# Minibinder variants against 4'-phosphopantetheinyl transferase

An arginine on a loop, with a glycine and a proline close by, was the landmark of this site on 4'-phosphopantetheinyl transferase from Actinomycetes. The site also included a valine-rich strand near the N terminus and a helix bearing leucines and basic side chains.

Target sequence: MRSVRVAVAPKAPQVGESAAARKLLCRLIASPATVVNGPNGRPFLPGRLDLSISLSHSGEWVAAAVGVGVDVGVDVQVPERATDGLIRRCCTSETGVALAGMADRDVEFAWIWTAQEACVKATGQGLAGLPWRIPVDVGQRAGTWQGVRWVSLRGRSPVPASCAYREMS

Starting minibinder, 71 residues: MSDDDDFFYFYISFNPDSDLSPDEAFEARVYIPPNSPRAKEYARLLKKYLETDDFAPEDRESILEIVNKYL

The two are predicted to dock like this:
Amino acid sequence: MRSVRVAVAPKAPQVGESAAARKLLCRLIASPATVVNGPNGRPFLPGRLDLSISLSHSGEWVAAAVGVGVDVGVDVQVPERATDGLIRRCCTSETGVALAGMADRDVEFAWIWTAQEACVKATGQGLAGLPWRIPVDVGQRAGTWQGVRWVSLRGRSPVPASCAYREMS
Amino acid sequence: MSDDDDFFYFYISFNPDSDLSPDEAFEARVYIPPNSPRAKEYARLLKKYLETDDFAPEDRESILEIVNKYL
């Protein structure tokens, strides 16, 4: 049976973000596990090759995702200043106009970016996946792009975060 | 030696084969370690998030039930 599990957690200030993200992953799979970086920087579990995993951190927040029967990606992003240049580079012009009119555009941009990043992580392409080319609208809660499905964690996560998944190739 | 039991998190699971809309397909959970000496601190932090974030109504109710268990 296919499944996706995602967790988002604050980390203690004294704990490193990579260690905190791995600890969160171990809680999701309910077992200790050794995380190893793969050739493209994509993490995996040598002892559990049946699982796809993804890790993310931003500020004092970490996220982990586990996929059974699917490839997964997760991204978490503490909102930062969304400059006009960044919006133009990462959004359609329609989305950019909508963001320009929002009082909390920095938060909305972070939601958009997490969806874009989660999709790229699910494919394993990193920046070669050109996340800025994935169209995501203001307030959009889910989408599909080139065989990758993504869902926003709006209303579920206190920090901007998204999860993406696709059929294993 | 200190244990992972002091770590709380927001937990979401879903079935990718579901035909349901995203709001219907997701199940949100909050985990507060039940025997943590910091359980009340975690519950207060979670309550703060409920006041400032736009949670789905059923998730809000579920999270509030957990908060009230410790506060």

All structures were computed, and every change in binding described here was a prediction rather than a measurement.

## 1. F26M

The loop mutation F26M was predicted to be beneficial. The starting design could not be placed reliably on the target, whereas the mutant settled with M26 against target V151 and R156. A flexible methionine may have fitted there better than a rigid ring, although there were no earlier contacts to compare. M26 was carried forward.

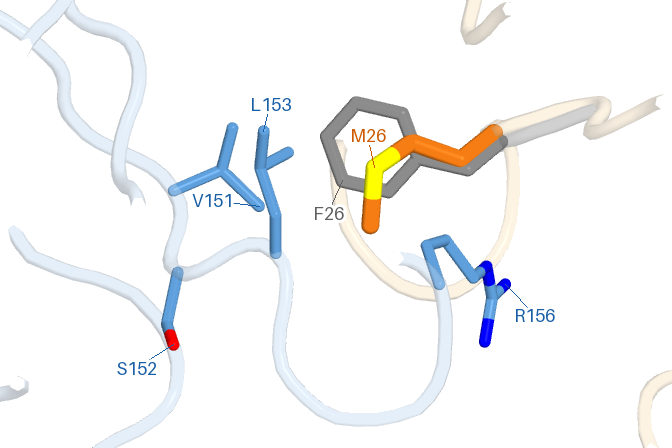
F26M near target V151 and R156, with the old side chain gray, the new one orange and target residues blue. These views use one predicted model apiece and draw its polar contacts as dashes; the description keeps to bonds found in a majority of the models.

## 2. F10H and Y31F

Together, the strand mutations F10H and Y31F were computed to be strongly unfavorable. F10 had hydrogen-bonded backbone to backbone with target V8 and rested against target P158, while Y31 only grazed target R27. The mutant had no dependable binding mode and was dropped. F10 had been more involved, but neither mutation could be blamed alone.

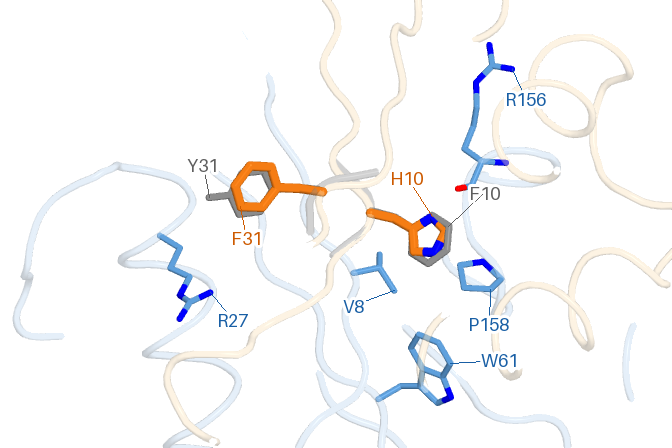
F10H and Y31F with target V8, R27, W61, R156 and P158.

## 3. F55Y

F55Y was predicted to be deleterious. From a binder loop, phenylalanine had lain across target G155, R156 and P158; tyrosine merely brushed G155. Binder D4 also lost its salt bridge to target K23. The added hydroxyl may have been hard to accommodate against the target loop, and F55 stayed.

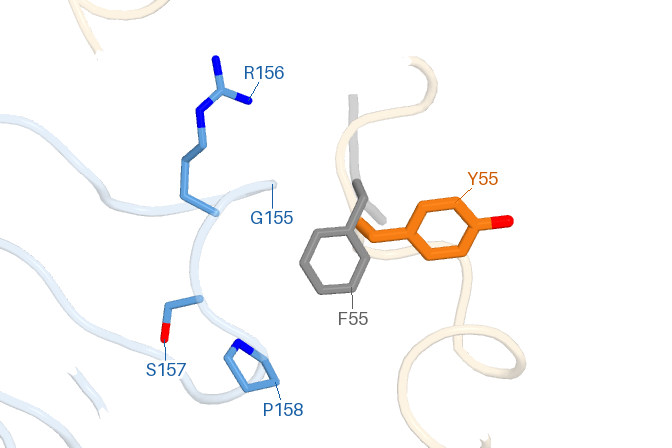
F55Y beside the target loop from G155 to P158.

## 4. A28S

A28S, in the binder's second strand, was computed to be highly favorable. Alanine had simply touched target R156, but serine hydrogen-bonded to it. Binder E58 gained a salt bridge to the same arginine, and binder D59 came against it. A small hydroxyl plausibly helped hold R156 among these acidic groups. This mutant became the best design so far.

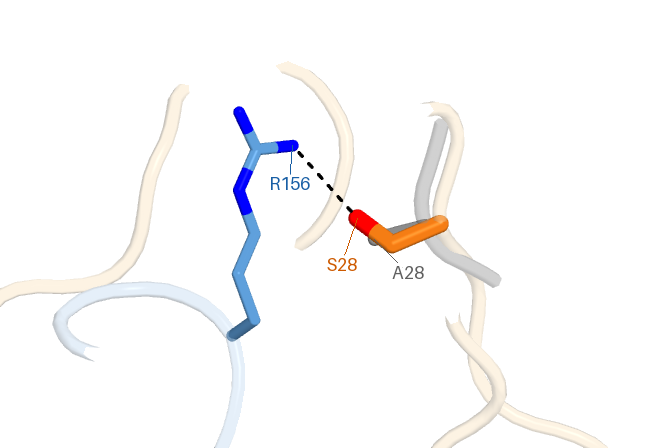
A28S next to target R156.

## 5. F7M

The prediction for F7M was neutral. The ring, on a binder loop, had contacted target A9 and L24, while methionine only skimmed target P10, A12 and A20. That hydrophobic packing apparently contributed little, and the mutation was not kept.

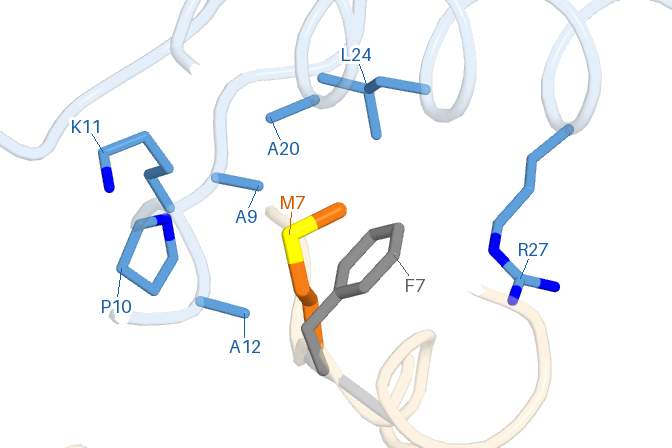
F7M among target A9, P10, A12, A20 and L24.

## 6. Y9E

Y9E was predicted to be severely deleterious. Tyrosine, in the binder's first strand, had covered target A9 and L24; with glutamate, no reliable complex emerged. Putting a charge on this nonpolar patch was probably costly, so Y9 remained.

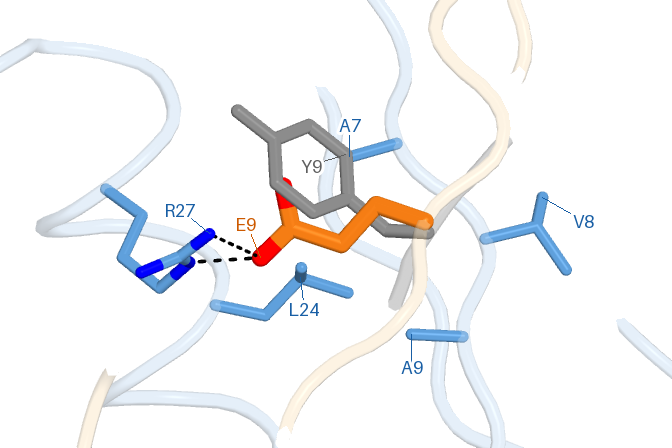
Y9E with target A7, A9, L24 and R27.

## 7. D5P

D5P was computed to make no appreciable difference. Aspartate had formed a salt bridge from a binder loop to target K23, and proline made only glancing contact with target K23 and R27. The ion pair may have been worth little in competition with water. The best design so far kept D5.

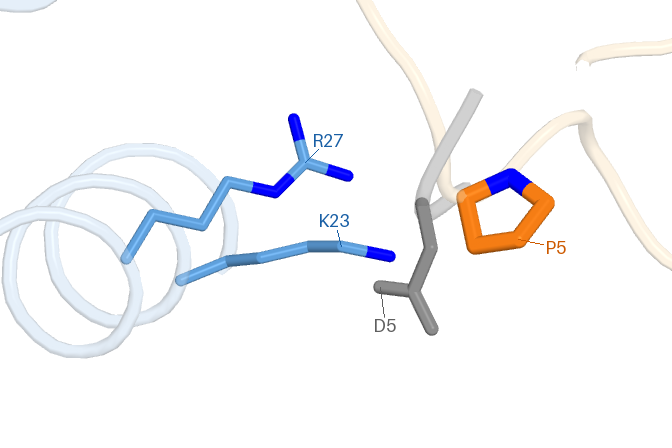
D5P near target K23 and R27.

## 8. Y11E and F14M

Combining Y11E and F14M in the first strand was predicted to be neutral. E11 kept tyrosine's contact with target L28 but not with target R5. Like phenylalanine, M14 hydrogen-bonded through its backbone to target V4 and nestled among target V4, V151 and Y165. Both positions seemed tolerant, though opposing effects could have cancelled. Neither mutation was adopted.

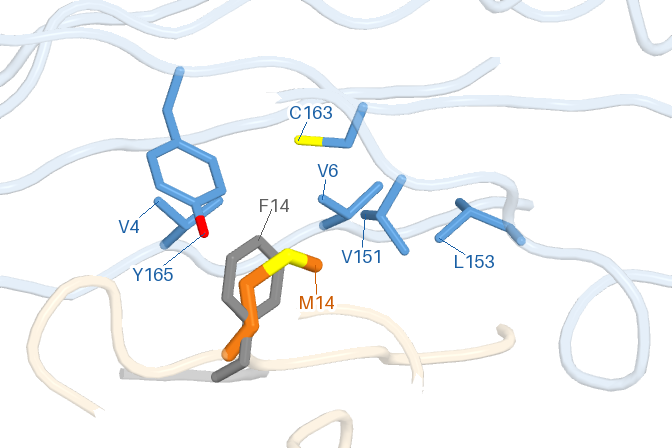
F14M with target V4, V151 and Y165.

## 9. F14L

For F14L, the computed effect was neutral. Leucine preserved the backbone pairing with target V4 and the packing against target V4, V151 and Y165. This suggested that a sizeable hydrophobic side chain sufficed here, aromatic or not. F14 was retained.

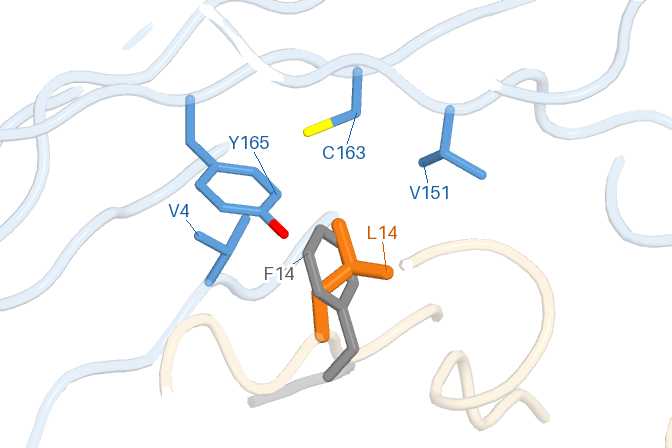
F14L among target V4, V151, C163 and Y165.

## 10. D4V and Y9I

The mutant carrying D4V and Y9I was computed to be markedly unfavorable. Binder V4 met target K23 more fully than aspartate had. I9 still reached target L24 but exchanged target A9 for A7, and binder D59 lost its packing against target R156. A short, branched side chain may have replaced tyrosine poorly, but its effect was not separated from that of D4V. Both were discarded.

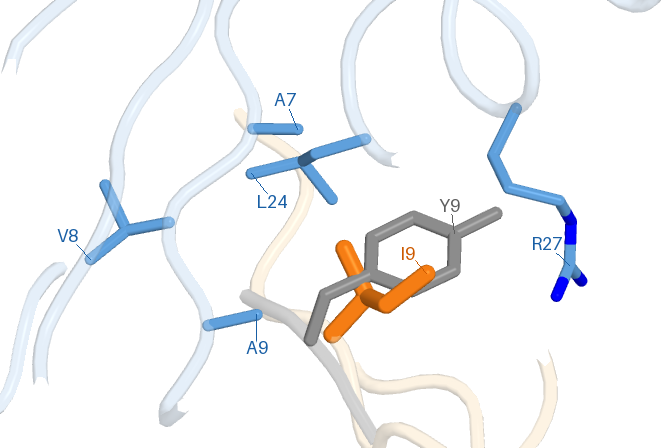
Y9I beside target A7, A9 and L24.

## 11. F7Q

F7Q was predicted to be neutral. Glutamine gave up the ring's contacts with target A9 and L24, leaned on target P10 and hydrogen-bonded through its backbone to target R27. As with methionine, the position appeared not to need a ring. The best design so far was unchanged.

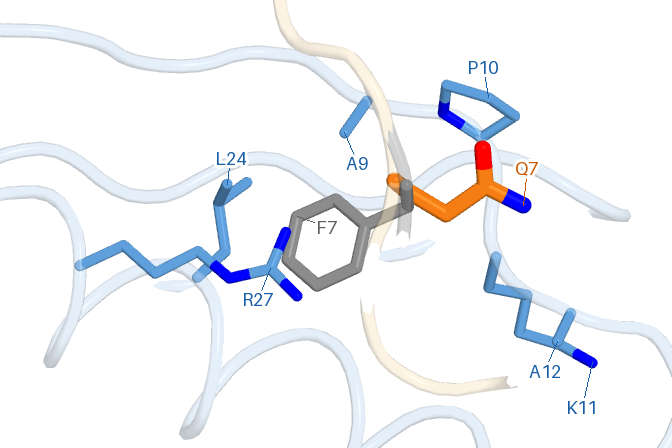
F7Q with target A9, P10, L24 and R27.

## 12. S28W

A strongly deleterious effect was predicted for S28W. Serine's hydrogen bond to target R156 gave way to one with that residue's backbone, and the indole lay against the arginine. Nearby, binder A56 lost its backbone hydrogen bond to target G155, and binder D53 parted from target P158. The bulk probably displaced the neighboring binder loop. S28 stayed.

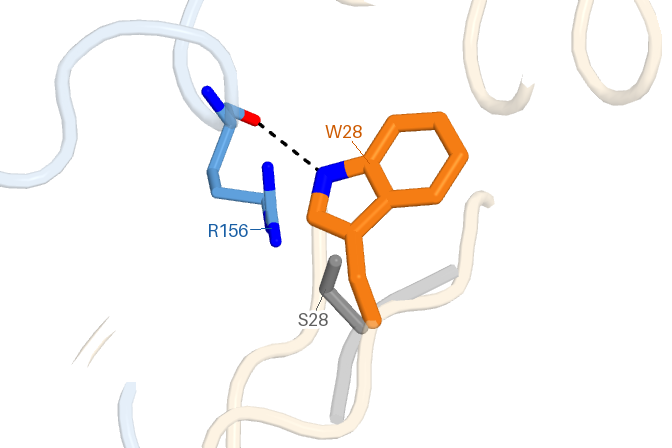
S28W beside target R156.

## 13. Y49L and D53N

Y49L and D53N were jointly computed to be favorable. In the binder's first helix, L49 kept tyrosine's contact with target P158 but no longer reached target W61. In the following loop, N53 touched P158 as aspartate had. Elsewhere, binder D4 and P16 gained packing against target K23 and V70, respectively, while binder F10 lost some. These contacts did not clearly explain the gain or single out either mutation. Both entered the best design so far.

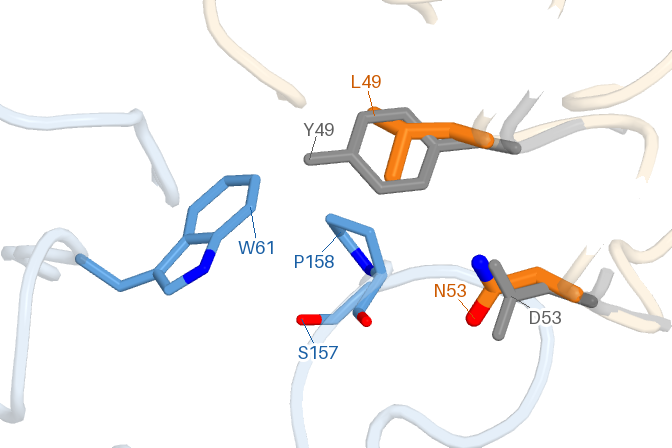
Y49L and D53N near target W61, S157 and P158.

## 14. F10M

F10M was predicted to be highly deleterious. Methionine maintained the backbone hydrogen bond with target V8 but lost the ring's contact with target P158, and the salt bridge from binder D59 to target R156 disappeared. Strand pairing alone seemed insufficient at this position, and the mutant was set aside.

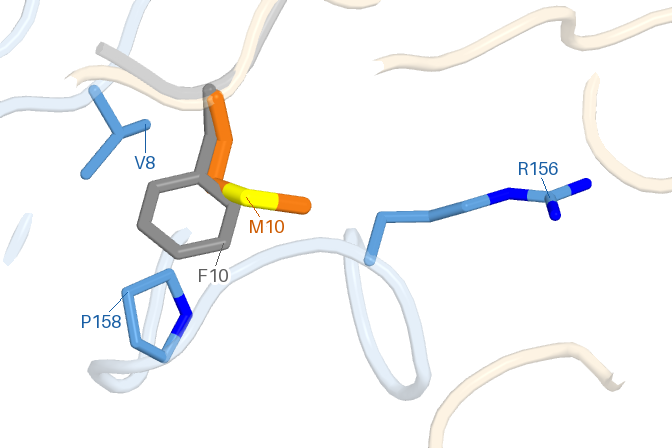
F10M with target V8, R156 and P158.

## 15. F10I

The computed effect of F10I was sharply unfavorable. Isoleucine kept both the backbone bond to target V8 and contact with target P158, so the local contacts did not account for the loss. Binder D4 and F7 no longer rested on target K23, hinting that the branched shape shifted the binder's seating. F10 was kept.

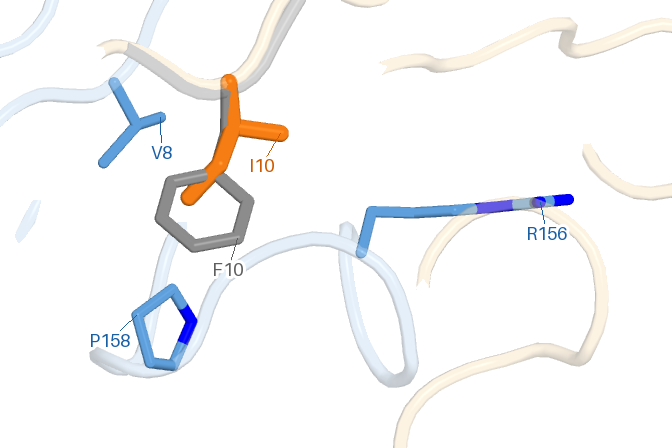
F10I near target V8, R156 and P158.

## 16. F10N

F10N was predicted to be strongly deleterious. Where phenylalanine had paired with target V8 and lain against target P158, asparagine left the binder without a trustworthy placement, and it was rejected. Taken together, the substitutions here suggested a need for both the flat shape and the nonpolar surface of a phenyl ring.

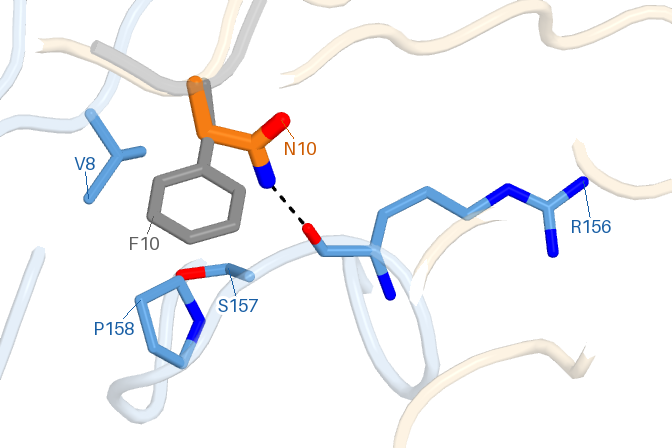
F10N beside target V8, R156, S157 and P158.

## The resulting design

The best design overall was mutant 13, carrying F26M, A28S, Y49L and D53N. Its interface was modelled with confidence, and it was predicted to bind far better than the start.

Final sequence: MSDDDDFFYFYISFNPDSDLSPDEAMESRVYIPPNSPRAKEYARLLKKLLETNDFAPEDRESILEIVNKYL

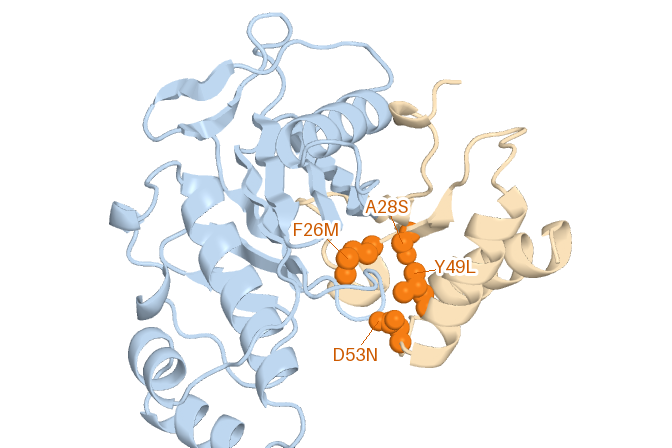
The whole final complex, with the target pale blue, the binder pale orange and side chains that differ from the start as orange spheres.

## What this target wants from a binder

The predictions favored a binder strand running along the target's N-terminal strand, with the backbones of binder F10, I12 and F14 paired to target V8, V6 and V4. Binder position 10 did best as phenylalanine, against target P158, and position 9 as tyrosine, over target A9 and L24. Position 14 accepted other hydrophobic side chains, and loop positions 5 and 7 tolerated the replacements tried.

They also favored surrounding target R156 with methionine at binder position 26, a small hydrogen-bonding serine at 28, and acids at 58 and 59, although those acids were never varied. Beside them, binder A56 bonded to the backbone of target G155, while binder F55 and the jointly introduced L49 and N53 gathered around target P158.

The changes to avoid, as predicted, were methionine, isoleucine or asparagine at binder position 10, a negative charge at 9, tryptophan's bulk at 28 and an added hydroxyl on the ring at 55.